# Reading a minibinder's interface with a Paenibacillaceae catalase

The binder covers a helical surface of a catalase from Paenibacillaceae, where glutamate, tyrosines and histidines lie among small and nonpolar residues. The target sequence may represent just one domain of the enzyme.

Target: MYNTVFYRDMYTYNDPNQLAGQNFVKAEHFERMKMANANNPVLFFQFAEKEYYHKALAHHYQGIAHAAEK

Starting minibinder, 83 residues: NNIEKFLKEKIKEYKEVKKEAKKWLPKKAAEFYINAIKDMIIIIAIRAGYDPEGVPLERLEILEDFIKEAREAIEKAKEEAAE

Computed backbone of the complex, before any changes:
Amino acid sequence: MYNTVFYRDMYTYNDPNQLAGQNFVKAEHFERMKMANANNPVLFFQFAEKEYYHKALAHHYQGIAHAAEK
Amino acid sequence: NNIEKFLKEKIKEYKEVKKEAKKWLPKKAAEFYINAIKDMIIIIAIRAGYDPEGVPLERLEILEDFIKEAREAIEKAKEEAAE
Repeated sequence: MYNTVFYRDMYTYNDPNQLAGQNFVKAEHFERMKMANANNPVLFFQFAEKEYYHKALAHHYQGIAHAAEK
Repeated sequence: NNIEKFLKEKIKEYKEVKKEAKKWLPKKAAEFYINAIKDMIIIIAIRAGYDPEGVPLERLEILEDFIKEAREAIEKAKEEAAE
């Protein structure tokens, strides 16, 4: 299970652009699972939740990266 | 219920942060911070719709952290503009 204690391990080495990319890859995975289950509302919404969770993390890391750039 | 009240409060905070981010932050940074907050609100709303008692506390904390960090970036930008 990818239920990582987020602040303990991931923040010790983190490039925000790398973290954004990792989360976009996960979001794409869950988007495909969501679409594969379009006829099952329970699974569809469970996978949609995971898809958007990883999109939100990716956007957050992109915000950090762009705030550091000029 | 508690999750609905939470979401209403966070949507209000989101609107305030969106306005301030667009004013003070570089355009791309503002867009990304705004979208991260919006997406987390959507995630919590989706979960609340099918399992309101099972909304993970971690998700609420992450949303609050996203808002806090966006506000901190905005305040830093305001301080830099005042110099």

Every structure and outcome here is a computed view of the interface, not a laboratory measurement.

The starting binder meets the target with its second and third helices. At one end of the site, binder Arg47 and Arg59 form salt bridges with target Glu49. In the middle, binder Met40 and Ile43 rest against target Tyr53, while binder Phe66 covers target Ala56, Leu57 and His60. At the other end, binder Phe32 and Tyr33 lie over target Gly63.

## R59E

What's the verdict on R59E? Unfavourable, with weaker predicted binding. Binder Arg59, in helix 3, pairs with target Glu49 and leans on Tyr53. Glutamate would put like charges together, a plausible cause, but the variant cannot be placed reliably enough to read its contacts. The starting design remains the current lead.

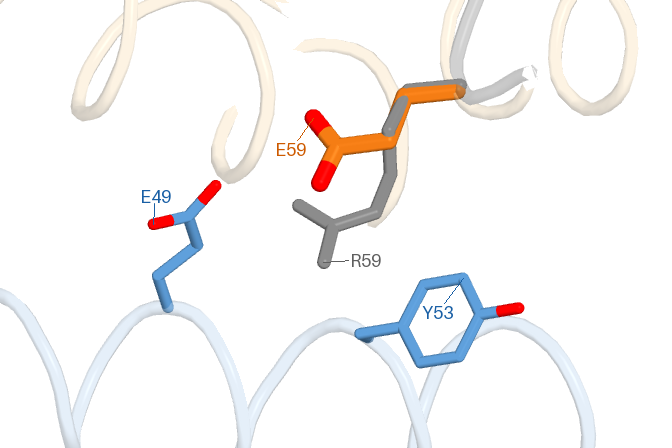
R59E is laid onto the earlier design's pose, with the old side chain gray, the new one orange, and target Glu49 and Tyr53 blue. These views use one predicted model apiece and draw its polar contacts as dashes; the description keeps to bonds found in a majority of the models.

## A36K

Does A36K weaken or strengthen the binder's grip? It is predicted to weaken it. Binder Ala36, in helix 2, sits against target His59 and His60. A long, charged lysine may not fit where a methyl group does, though the variant's position on the target is too uncertain to confirm this.

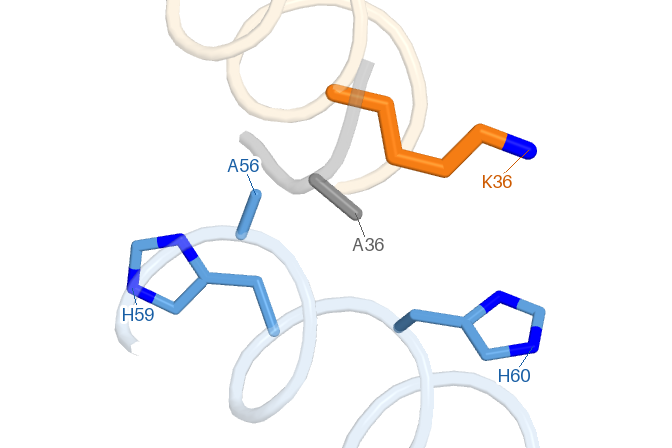
A36K is shown with target Ala56, His59 and His60.

## A36H

Does the A36H variant weaken or strengthen the association with the target? It weakens the modelled association. Again, no trustworthy arrangement emerges to compare with alanine's contacts at target His59 and His60. Histidine and lysine differ in chemistry but are both much larger than alanine, which suggests crowding. Ala36 stays.

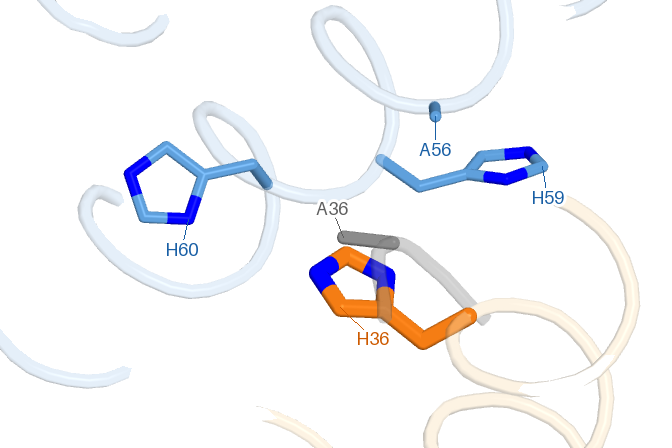
A36H appears beside target Ala56, His59 and His60.

## Y33F

How does Y33F fare? Very favourably: predicted binding improves greatly. Binder Tyr33, in helix 2, contacts target Gly63, whereas Phe33 reaches His60 and Ile64 as well. The neighbouring binder Phe32 gives up its own contact with Gly63.

The mutation removes only a hydroxyl, a group that is costly to bury without a hydrogen-bond partner. The plain ring probably settles more easily into the space that glycine leaves beside the nonpolar Ile64. This design becomes the current lead.

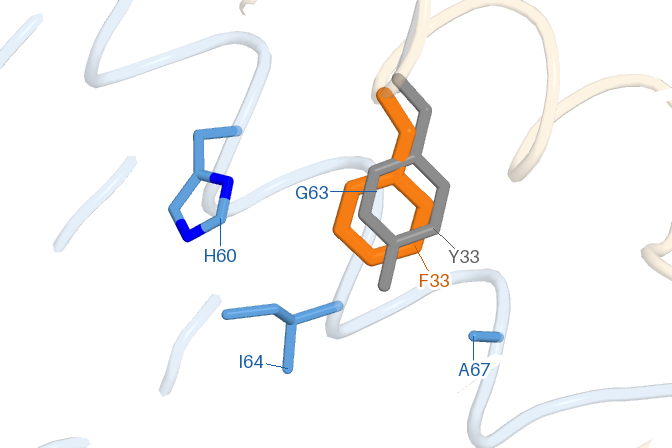
Y33F is shown with target His60, Gly63, Ile64 and Ala67.

## E69T

Would you expect E69T to loosen or tighten the grip? It tightens the predicted grip. Binder Glu69, in helix 3, lies against target His60 and hydrogen-bonds to it. Thr69 loses that bond but touches both His60 and Ile64, while binder Phe33 lets go of His60.

Threonine is short, uncharged and carries a methyl group, so it may suit this partly nonpolar patch well enough to outweigh the lost bond. E69T joins Y33F in the current lead.

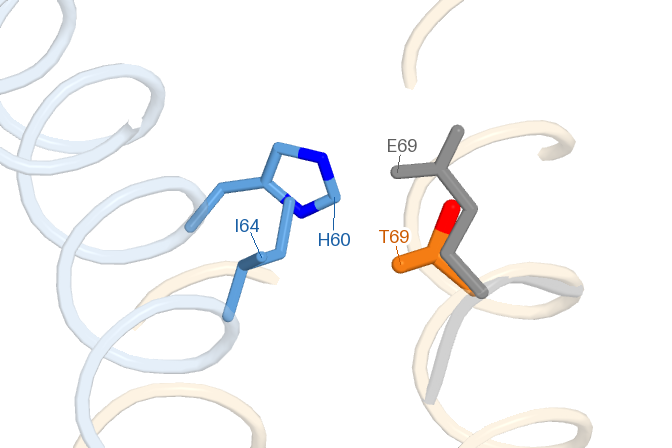
E69T is drawn next to target His60 and Ile64.

## E58Q

Does the E58Q variant weaken or strengthen the association? Neither, as the computed association is about the same. Binder Glu58, in helix 3, only grazes target Tyr53, and so does glutamine. The charge seems to matter little at this fringe position, and the mutation is not kept.

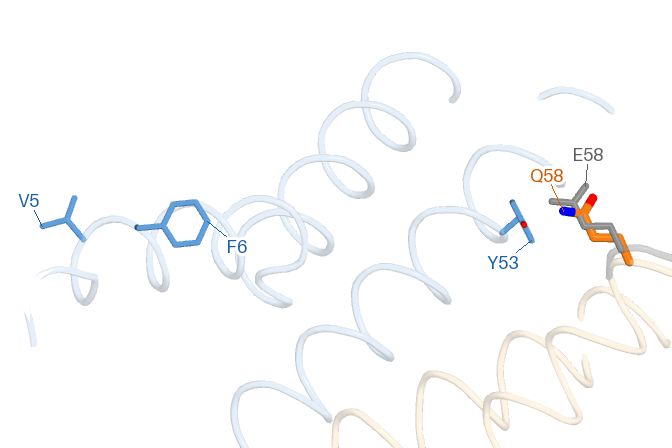
E58Q is shown with target Val5, Phe6 and Tyr53.

## F33I

What's the verdict on F33I? Strongly unfavourable, with much weaker predicted binding. Binder Phe33 covers target Gly63 and Ile64, but isoleucine retains only Gly63. Contacts appear elsewhere, from binder Phe32 to target Gly63, binder Asp39 to target Ala56, and a hydrogen bond from binder Tyr50 to target Glu49, yet they do not compensate.

Being nonpolar is apparently not enough here, and the reach of a flat ring seems to matter too. Phe33 stays.

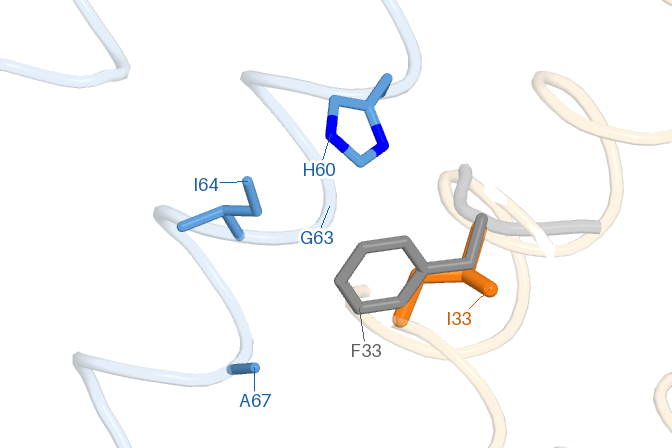
F33I appears with target His60, Gly63, Ile64 and Ala67.

## M40Y

Can you tell whether M40Y weakens or strengthens the grip? It weakens the predicted grip sharply. Binder Met40, in helix 2, rests on target Tyr53. Tyrosine keeps that contact and adds Ala56, and a distant salt bridge forms between binder Glu80 and target Lys70.

These gains do not explain the decline. Perhaps a rigid ring fits this design less comfortably than the flexible methionine, which is retained.

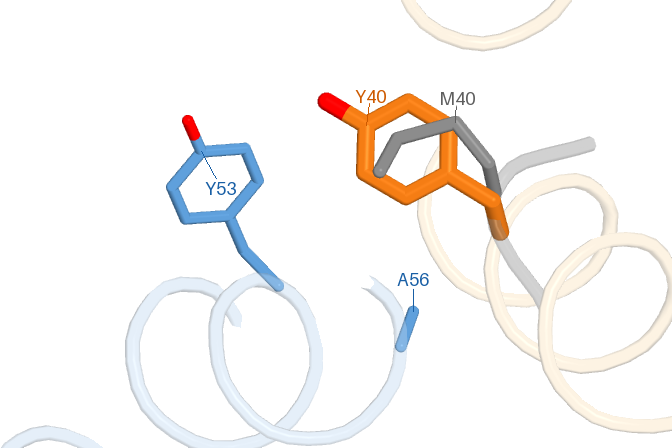
M40Y is shown beside target Tyr53 and Ala56.

## R59E with Phe33 and Thr69

Does R59E weaken or strengthen the association when made in the current lead? It greatly weakens the modelled association. Binder Arg59's salt bridge to target Glu49 disappears, and Glu59 scarcely reaches target Tyr53. Binder Ile43 also loses contact with Glu49. This supports the earlier inference that a negative charge is poorly suited to this spot, and Arg59 stays.

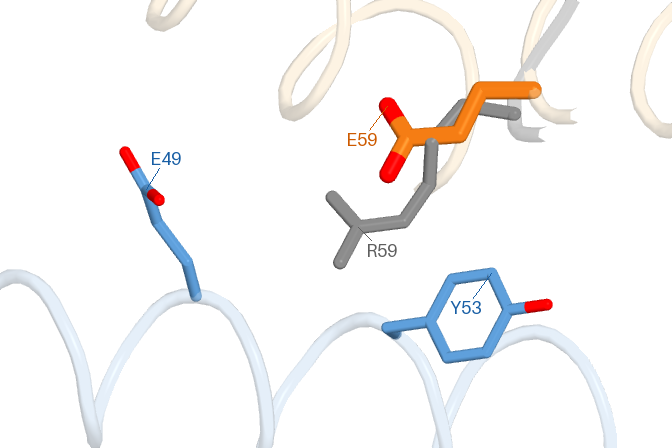
R59E is drawn with target Glu49 and Tyr53.

## M40W

How does M40W turn out? Unfavourably, with far weaker predicted binding. Like tyrosine, tryptophan adds target Ala56 to methionine's contact with Tyr53. Binder Phe32 regains target Gly63, but binder Ile43 parts from target Glu49 and binder Arg59 from target Tyr53. In these surroundings, the large ring may disturb its neighbours' fit. The current lead is unchanged.

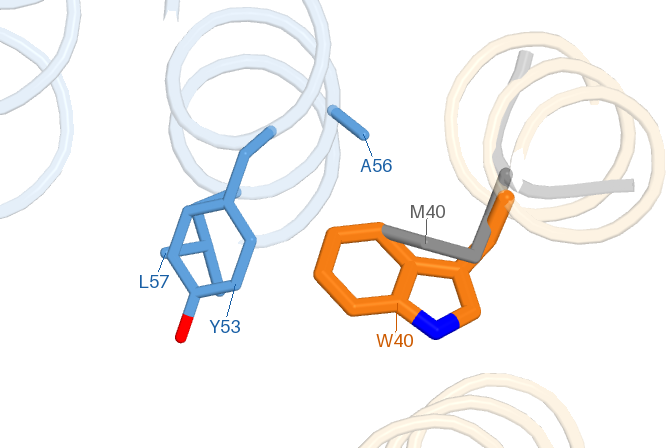
M40W is shown with target Tyr53, Ala56 and Leu57.

## I43A

Does I43A loosen or tighten the binder's hold? It is predicted to tighten it. Binder Ile43, in helix 2, touches target Glu49, Tyr52 and Tyr53, while alanine keeps only the tyrosines. Along the same helix, however, binder Phe33, Asn35 and Asp39 gain contacts with target Ala67, His59 and Tyr52, respectively. Binder Thr69 loses target Ile64.

A smaller side chain may let the whole helix sit more snugly. I43A is carried forward with Y33F and E69T.

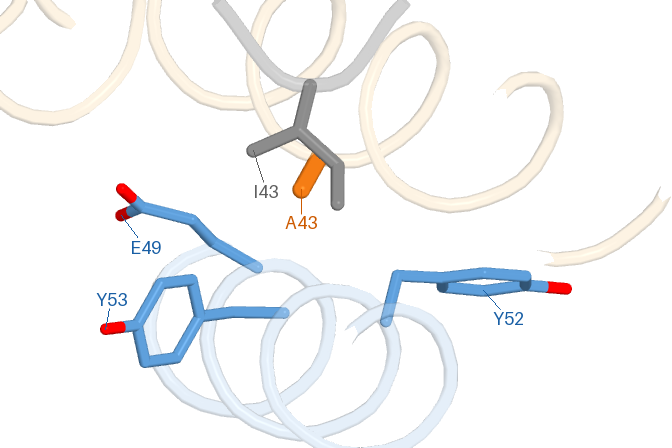
I43A appears beside target Glu49, Tyr52 and Tyr53.

## F32Y

Does the F32Y variant weaken or strengthen the association? It does neither in the prediction. Binder Phe32, in helix 2, spans target His59, Gln62, Gly63 and His66. Tyrosine keeps all but His59, and binder Ala29 slips away from target His66. A hydroxyl seems easier to accommodate here than at position 33, possibly because it can face water. The current lead keeps Phe32.

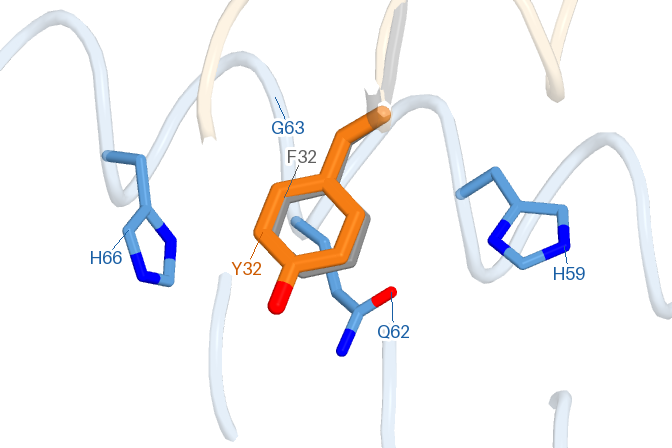
F32Y is shown with target His59, Gln62, Gly63 and His66.

## A36Q

What's the verdict on A36Q? Very unfavourable, with a large drop in predicted binding. Glutamine touches target His59 and His60 just as alanine does, but binder Phe33 loses target Gly63 and Ile64, and binder Ala29 loses target His66.

The longer side chain probably props this end of the helix away from the target, which would also fit the lysine and histidine results. Ala36 is retained.

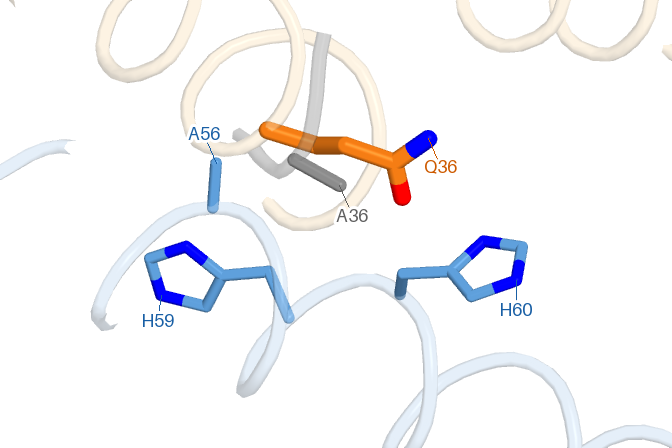
A36Q is drawn with target Ala56, His59 and His60.

## M40W with Ala43

Would M40W weaken or strengthen the grip with alanine at binder position 43? Neither, the predicted grip is essentially unchanged. Binder Met40 now touches target Tyr53 and Ala56, and tryptophan extends to Leu57 too. In exchange, target Glu49 loses its packing against binder Tyr50 and its salt bridge with binder Arg59.

The same mutation is very costly alongside Ile43, so Ala43 may leave room to accommodate the ring. A mutation's effect can depend on its neighbours. With no clear gain, Met40 stays.

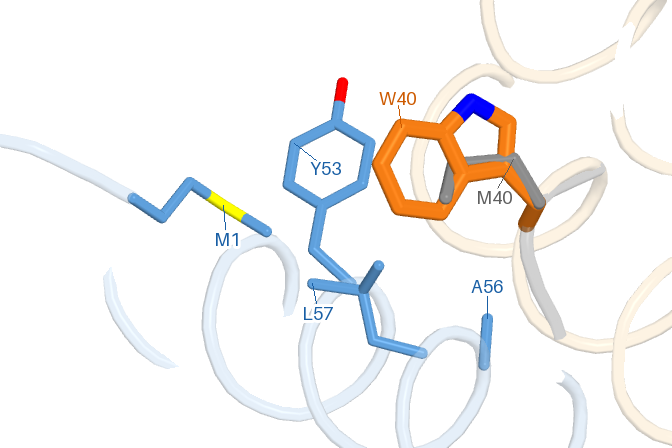
M40W appears with target Met1, Tyr53, Ala56 and Leu57.

## Y50N

Does the Y50N variant associate more weakly or more strongly? Neither, with little change in computed binding. Binder Tyr50, in helix 2, lies against target Phe45, Gln46 and Glu49 and hydrogen-bonds to the last, whereas asparagine merely brushes Phe45 and Gln46. The contacts do not explain why this loss costs so little. The mutation is not carried forward.

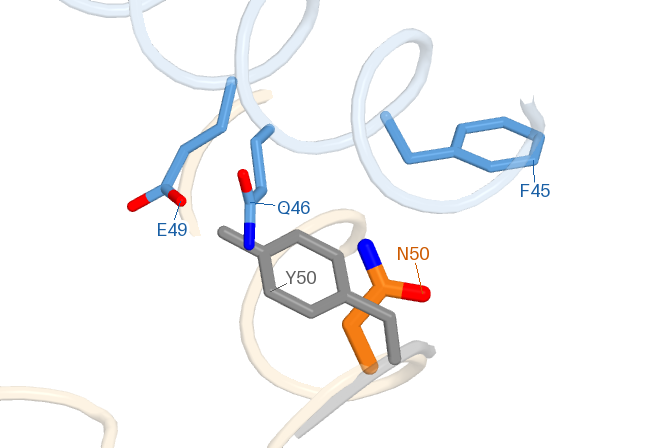
Y50N is shown beside target Phe45, Gln46 and Glu49.

## N35T

What's the verdict on N35T? Neutral, with predicted binding about the same. Both asparagine and threonine at this helix 2 position rest against target His59. Binder Asp39 loses its hydrogen bond to that histidine, apparently at little cost. The current lead keeps Asn35.

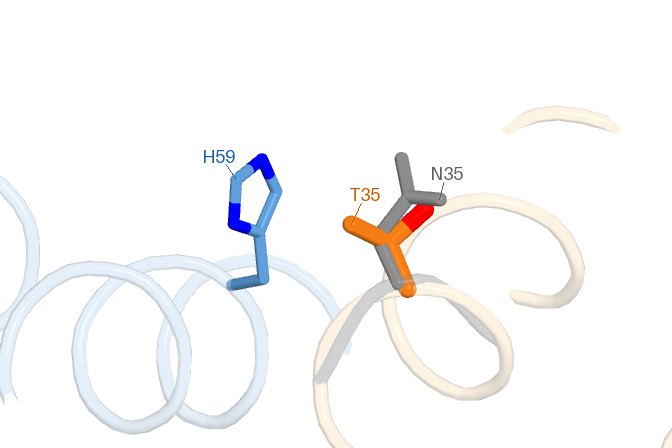
N35T is drawn next to target His59.

## The design with Y33F, I43A and E69T

The best design overall carries Y33F, I43A and E69T. It is predicted to bind far better than the starting design, and its interface is modelled with confidence.

Final sequence: NNIEKFLKEKIKEYKEVKKEAKKWLPKKAAEFFINAIKDMIIAIAIRAGYDPEGVPLERLEILEDFIKTAREAIEKAKEEAAE

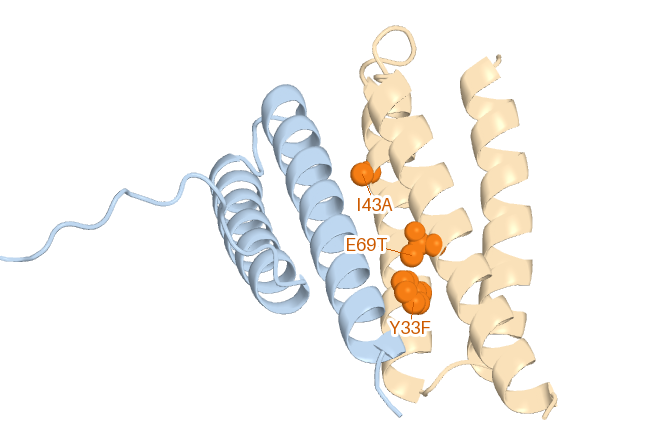
The whole final complex shows the target in pale blue and the binder in pale orange, with the side chains that differ from the start as orange spheres.

## What this target wants from a binder

The predictions favour a binder whose second helix lies close along the target. At binder position 33 they prefer phenylalanine, a flat nonpolar ring over target Gly63, Ile64 and Ala67, to either tyrosine or isoleucine. They favour alanine at position 36, facing target His59 and His60, and at position 43, facing target Tyr52 and Tyr53. Between these, flexible methionine suits position 40.

On the third helix, they favour arginine at position 59, opposite target Glu49, and threonine over glutamate at position 69, beside target His60. Binder Asp39, Ile46, Arg47 and Phe66 also line the interface, though no mutation tests them. The substitutions tried at binder positions 32, 35, 50 and 58 make little predicted difference.

The predictions argue against larger side chains at binder position 36, a negative charge at 59, and adding a hydroxyl or losing the ring at 33. They also disfavour bulky aromatics at 40 while isoleucine occupies 43, and even with alanine there, tryptophan offers no predicted advantage.